# Side-chain chemistry at a nanobody interface with an Xre/MbcA/ParS-like antitoxin

A surface that mixes hydrophobic side chains, exposed backbone and charges of both signs poses an awkward chemical problem. A binder must cover the nonpolar groups while compensating the polar ones for the water they lose, and a charge that suits one neighbour may repel the next. The site studied here, on an antitoxin Xre/MbcA/ParS-like toxin-binding domain-containing protein from Pseudomonadota, was of this kind. The binder was a 123-residue nanobody.

Target sequence: MATTGFLHQVISDEGFIAANTLAKVLHITQNDLAEVTGLSRDSVTKSARCKSRSTQARLRDTVEIINRVAEWSGGVGRAFAWFRSQPLPSFGDKTAEDLVKEGRAEAVKAYLARIADGGYA

Starting nanobody: EVQVVESGGGLVQPGGSLRLSCAASGFLSGIDVDYIAWYRQAPGNQHERVAIILSDGSTSYPDSVKGRFTISRDNAKNTGYLQMNSLKSEDTAVYYCARYIQYRGSDELSSYWGQGTQVTVSS

Residues are numbered sequentially along each chain, not by an antibody scheme. The target site included helical residues such as L7, H8, R53, R60, E64, N67 and R68, with loops at T3 to G5 and I11 to F16. All structures and outcomes were computed, not measured. Each mutant was made from, and compared with, the best design so far, called the incumbent.

## S29G and T59A

The first mutant combined S29G in CDR1 with T59A in CDR2. S29 had no persistent contact with the target, while T59 grazed target L7 and N67. Against the starting design, the pair was predicted to yield a better binder, and it became the incumbent.

G29 likewise had no steady partner, and A59 only brushed target L7, but binder Y61 gained a main-chain hydrogen bond with the backbone of target G5. Removing the branched threonine may have let this strand settle against the target, although this comparison could not separate the mutations.

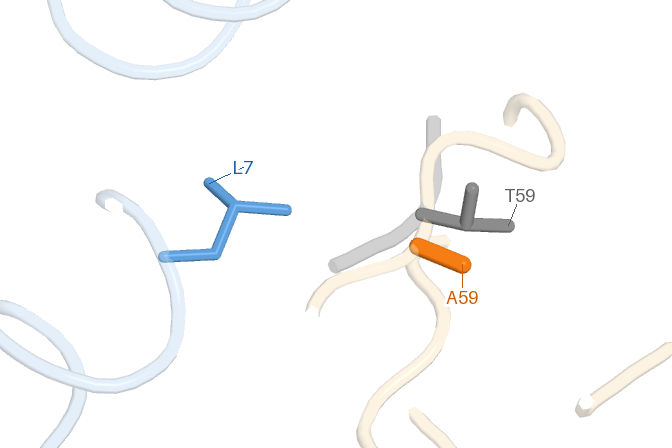
Binder T59A beside target L7, with the old side chain in gray, the new one in orange and the target in blue. Here and below, any dashes link polar atoms that lie close in one sampled model; only those that persist from model to model count as bonds in the text.

## Y61T and Y100L

Y61T altered the residue bonded to target G5. Y100L replaced a CDR3 tyrosine that lay against target D13, E14 and G15 and hydrogen-bonded to the D13 backbone. With both in place, the binder was predicted to underperform the incumbent, which was retained.

L100 barely reached that loop, and T61 only skimmed target T4, G5 and H8. Among other rearrangements, binder Y35 lost its hydrogen bonds to target R60 and E64. Leucine has neither a flat ring nor a hydroxyl, which plausibly loosened the hold on the loop, but Y61T may have contributed too.

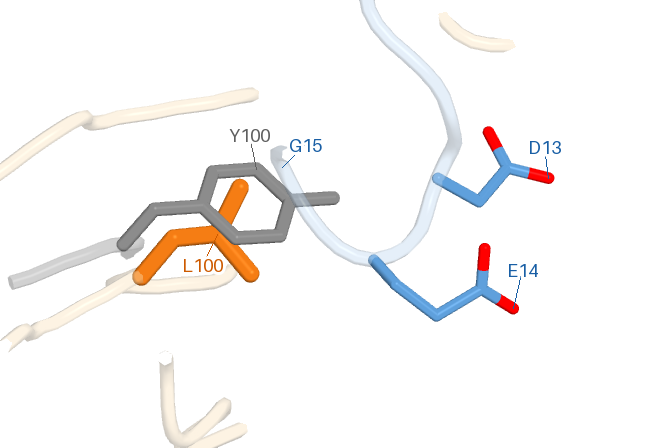
Binder Y100L with target D13, E14 and G15.

## S60H

Binder S60, in CDR2, rested against target L7 and H8 and hydrogen-bonded to the H8 backbone. Carrying S60H, the modelled complex appeared far less stable than that of the incumbent, and serine stayed.

The mutant could not be placed on the target with confidence. An imidazole ring was probably too large for a position so close to the target's main chain.

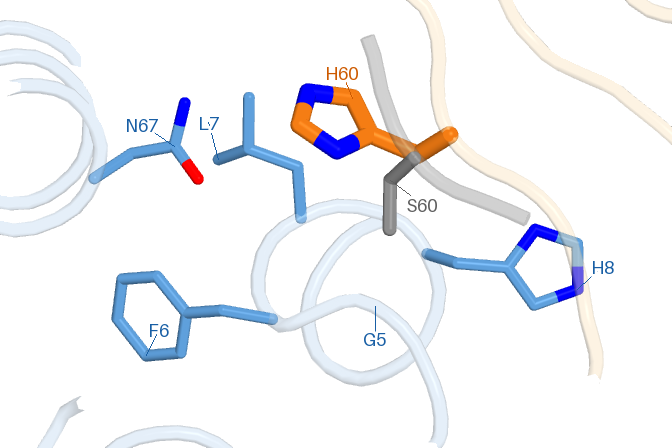
Binder S60H among target G5, F6, L7, H8 and N67.

## S58D

S58D put a carboxylate on CDR2, where serine had made only glancing contact with target L7, N67, R68 and E71. Relative to the incumbent, the mutation was predicted to improve binding, and it was carried forward.

D58 formed a salt bridge with target R68 and a hydrogen bond to N67. Binder S60 and K66 gained hydrogen bonds to the backbone of target L7 and T3, respectively, while binder Y35 lost its bond to target E64. The new pairings apparently outweighed that loss and the like charge of nearby target E71.

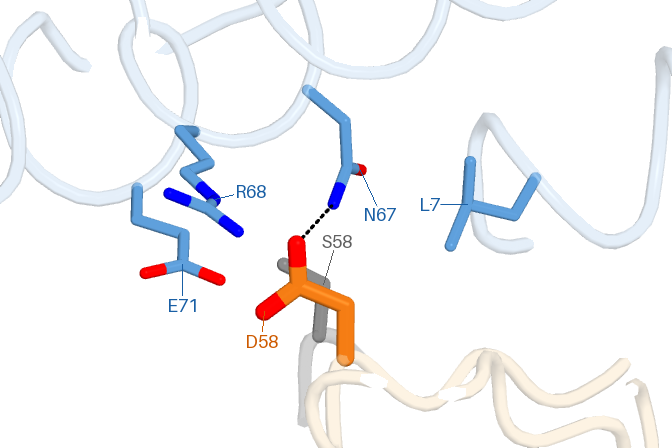
Binder S58D with target L7, N67, R68 and E71.

## D107E and L109T

In CDR3, D107E lengthened an acid that scarcely touched target R53, and L109T replaced a leucine lying on target G15 and F16. With these mutations, the binder was expected to fall far short of the incumbent, and neither was kept.

E107 leaned on target R53 and bonded to its backbone, whereas T109 kept contact with F16 but not G15. Hydrogen bonds from binder Y35 to target R60 and from binder S60 to target L7 also disappeared. The shorter, more polar threonine may have surrendered useful nonpolar cover, though a cost from the glutamate could not be excluded.

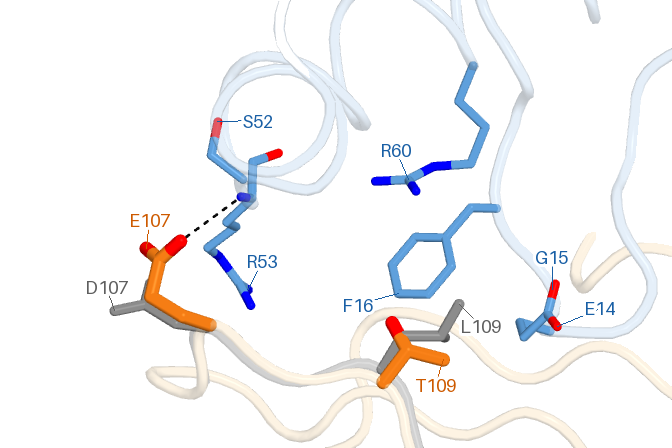
Binder L109T and D107E with target E14, G15, F16, S52, R53 and R60.

## S60A

S60A removed the hydroxyl from a serine that now bonded to the backbone of both target L7 and H8. The computed complex appeared less stable with alanine, so the incumbent stood.

A60 still sat against both residues but bonded to neither. The links from binder Y61 to target G5 and binder K66 to target T3 were also lost, although the backbone of binder Y103 gained a bond to target R53. Small size alone seemed insufficient here, probably because the hydroxyl helped align the strand with the target.

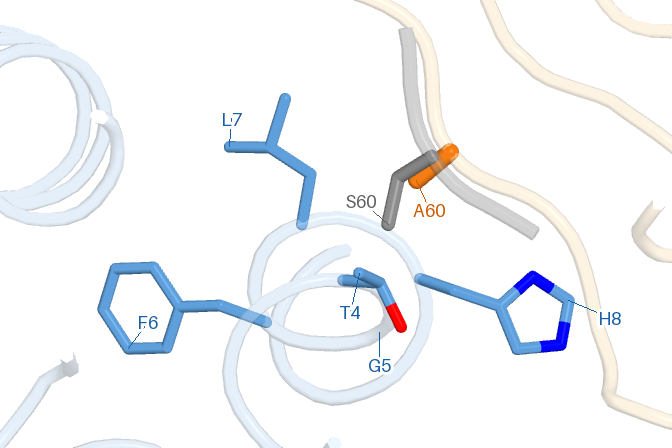
Binder S60A beside target residues T4 through H8.

## S60Y and R104Y

S60Y exchanged the same backbone-binding serine for an aromatic residue, while R104Y replaced a CDR3 arginine in marginal contact with target R53. Against the incumbent, the pair was predicted to leave a much poorer binder and was discarded.

No reliable binding geometry emerged. Crowding at position 60 would agree with the histidine result, since tyrosine carries its hydroxyl much farther out than serine does, but the effect of R104Y remained unresolved.

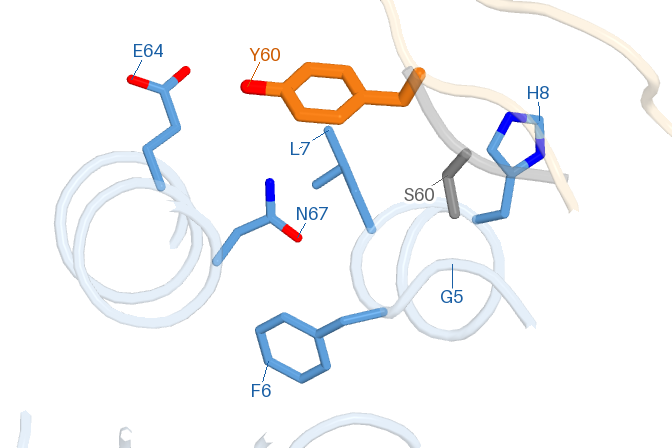
Binder S60Y with target G5, F6, L7, H8, E64 and N67.

## Y35W and Q102R

Binder Y35, in CDR1, contacted target I11 and hydrogen-bonded to R60, while binder Q102, in CDR3, lay against target R53. With Y35W and Q102R in place, the binder was predicted to perform far below the incumbent, which remained unchanged.

The modelled arrangement was too uncertain for contacts to be assigned. Tryptophan added bulk and removed the phenolic hydroxyl, and arginine introduced positive charge at a position facing target R53. Either change could have been responsible.

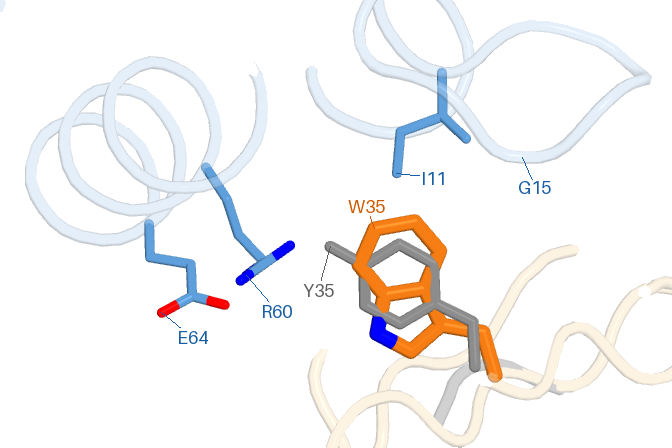
Binder Y35W with target I11, G15, R60 and E64.

## A59T

A59T restored the original threonine where alanine lightly touched target L7. Carrying this reversion, the predicted complex appeared much less stable than the incumbent's, and alanine was retained.

T59 grazed target L7, N67 and E71. Binder K66 lost its bond to target T3, while binder R49 gained a salt bridge with target D13. These modest shifts did not explain so large an effect. The single mutation nevertheless showed a preference for alanine in this background, suggesting that T59A had contributed to the first mutant's gain.

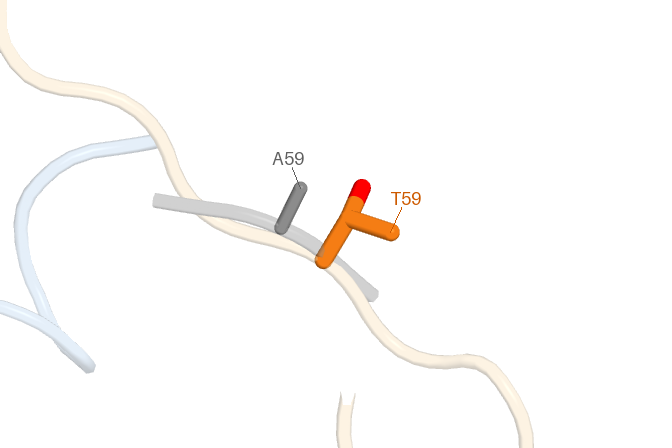
Binder A59T, with no target residue close enough to be drawn.

## Y61Q

Y61Q changed a CDR2 residue whose only steady contact was its backbone bond with target G5. Compared with the incumbent, the mutant was predicted to bind far more poorly and was set aside.

Q61 preserved that bond, but binder S60 and K66 lost theirs to target L7 and T3. The direct contact therefore offered no explanation. The aromatic ring may have supported the nanobody's local structure, a reading also compatible with the earlier mutant containing Y61T.

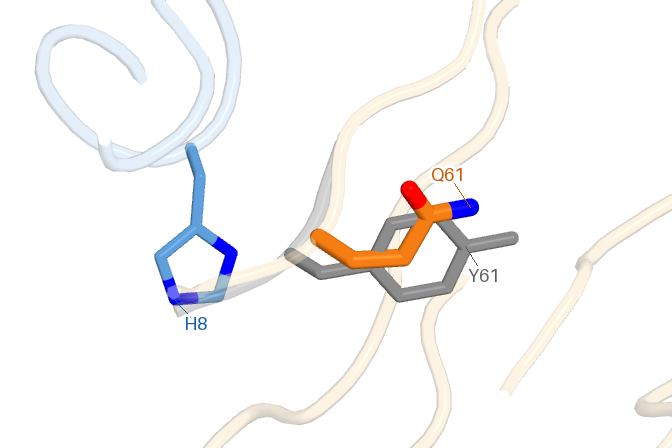
Binder Y61Q near target H8.

## L54Y and Y100N

L54Y enlarged a CDR2 leucine nestled against target L7 and E64, and Y100N shortened the tyrosine covering target D13 to G15. With both mutations, the binder was expected to trail the incumbent by a wide margin, and neither was adopted.

The prediction gave no dependable placement. Tyrosine may have crowded the target at position 54, or asparagine may have failed to span the loop from position 100.

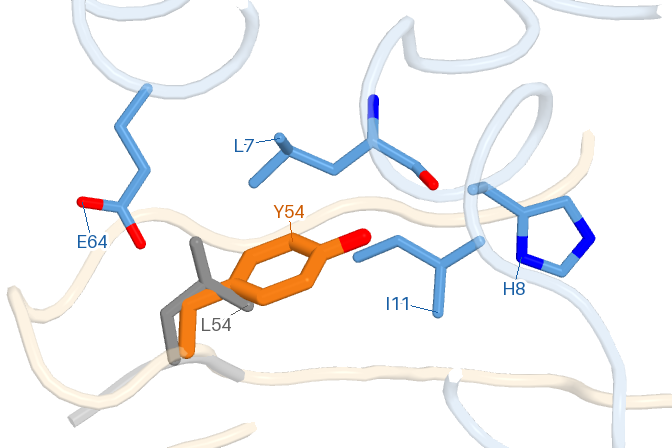
Binder L54Y, overlaid on the incumbent's pose, with target L7, H8, I11 and E64.

## D58T and G105S

D58T removed the carboxylate that engaged target N67 and R68 near E71, while G105S altered a CDR3 glycine that brushed target R53. The modelled complex carrying both appeared less stable than that of the incumbent, which was kept.

T58 rested on target L7, and S105 had no lasting contact. The backbones of binder Y103 and R104 gained bonds to target R53, but binder S60 and K66 again lost theirs to target L7 and T3. Loss of the salt bridge was a likely cause, given the S58D result, although G105S was not tested alone.

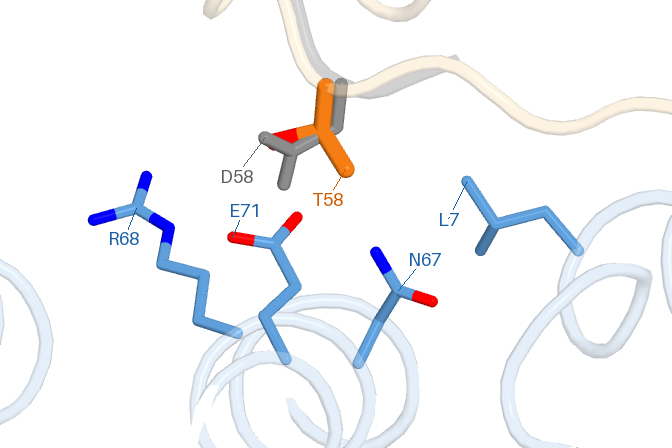
Binder D58T with target L7, N67, R68 and E71.

## V33T and D107L

V33T introduced a hydroxyl where a CDR1 valine lay against target R60, and D107L replaced the aspartate at the fringe of target R53. Against the incumbent, these mutations were predicted to produce a far weaker binder and were dropped.

With no trustworthy model of the complex, the cause remained open. Leucine may have removed a loose electrostatic attraction to target R53, or threonine may have disturbed nonpolar packing around CDR1.

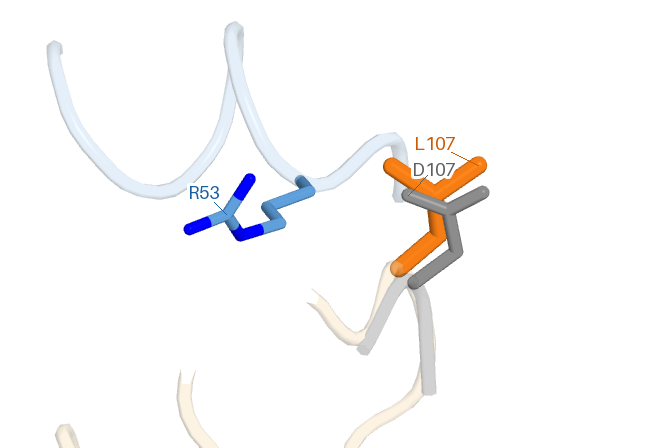
Binder D107L, overlaid on the incumbent's pose, with target R53.

## S55T and D56S

S55T and D56S changed adjacent CDR2 residues. S55 had no regular partner, whereas D56 formed a salt bridge with target R68 but also sat near the negative charge of E64. With both in place, the binder was predicted to outperform the incumbent, and it took that role.

T55 still made no steady contact, while S56 hydrogen-bonded to target E64. Binder L54 gained contact with target I11, and binder V33 lost contact with target R60. Binder D58 now lay against target E64, exchanging E71 for this acidic neighbour. Serine plausibly turned a repulsion into a hydrogen bond while D58 continued to pair with target R68, though S55T may have shared the credit.

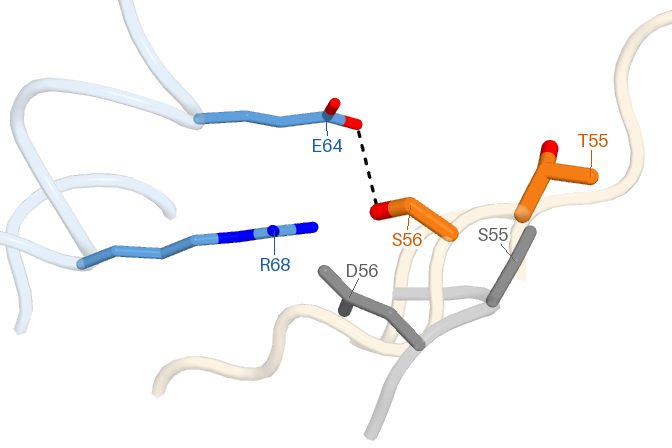
Binder D56S and S55T with target E64 and R68.

## Y100A and L109I

Y100A truncated the tyrosine spanning target D13 to G15, and L109I moved the branch point of the side chain on target G15 and F16. Carrying this pair, the computed complex appeared far less stable than the incumbent's, and the mutant was rejected.

I109 retained the leucine's partners, but A100 barely met target E14 and G15 and lost the bond to D13. Binder Y35 gained contact with target I11 and binder R49 a salt bridge with target D13, while binder D58 no longer rested on target E64. The missing tyrosine seemed the likelier cause, although position 100 was never mutated alone.

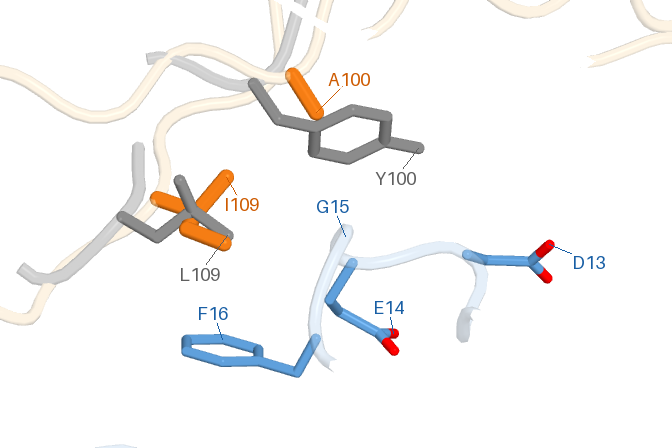
Binder L109I and Y100A with target D13, E14, G15 and F16.

## The resulting design and the target's preferences

The best design carried S29G, S55T, D56S, S58D and T59A. It was predicted to bind far better than the starting nanobody, and its interface was modelled with confidence.

Final nanobody: EVQVVESGGGLVQPGGSLRLSCAASGFLGGIDVDYIAWYRQAPGNQHERVAIILTSGDASYPDSVKGRFTISRDNAKNTGYLQMNSLKSEDTAVYYCARYIQYRGSDELSSYWGQGTQVTVSS

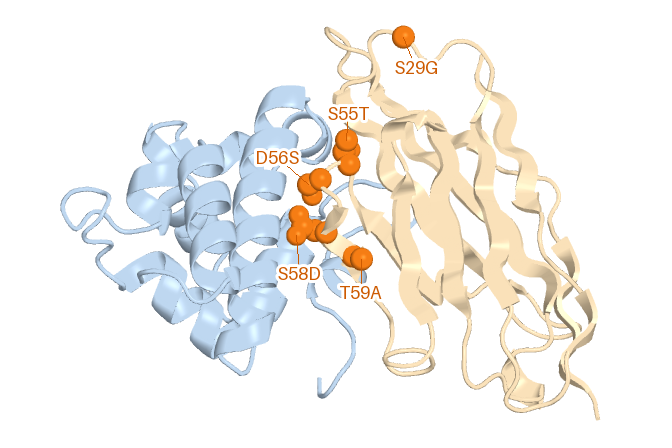
The whole final complex, with the target in pale blue, the binder in pale orange and side chains that differ from the start as orange spheres.

The predictions favored a binder that satisfied the target's exposed backbone and covered the nonpolar groups beside it. Binder R49, S60, Y61, K66 and Y100 bonded to the target main chain between T3 and D13. Binder I52 and L54 covered target I11, and binder L109 covered target G15 and F16. Binder Y35 and Y39 hydrogen-bonded to target R60 and D13, respectively.

The clearest preferences, established by single mutations, lay in CDR2: aspartate at 58 facing target R68, alanine rather than threonine at 59, serine's small size and hydroxyl at 60, and tyrosine at 61. Paired mutations pointed more tentatively to a neutral hydrogen-bond donor at 56 facing target E64, and to keeping binder Y35, L54, Y100 and L109. The predictions argued against bulk at position 60, against trading the ring at 100 for a smaller side chain, and, less certainly, against an acid at 56 once position 58 had paired with target R68.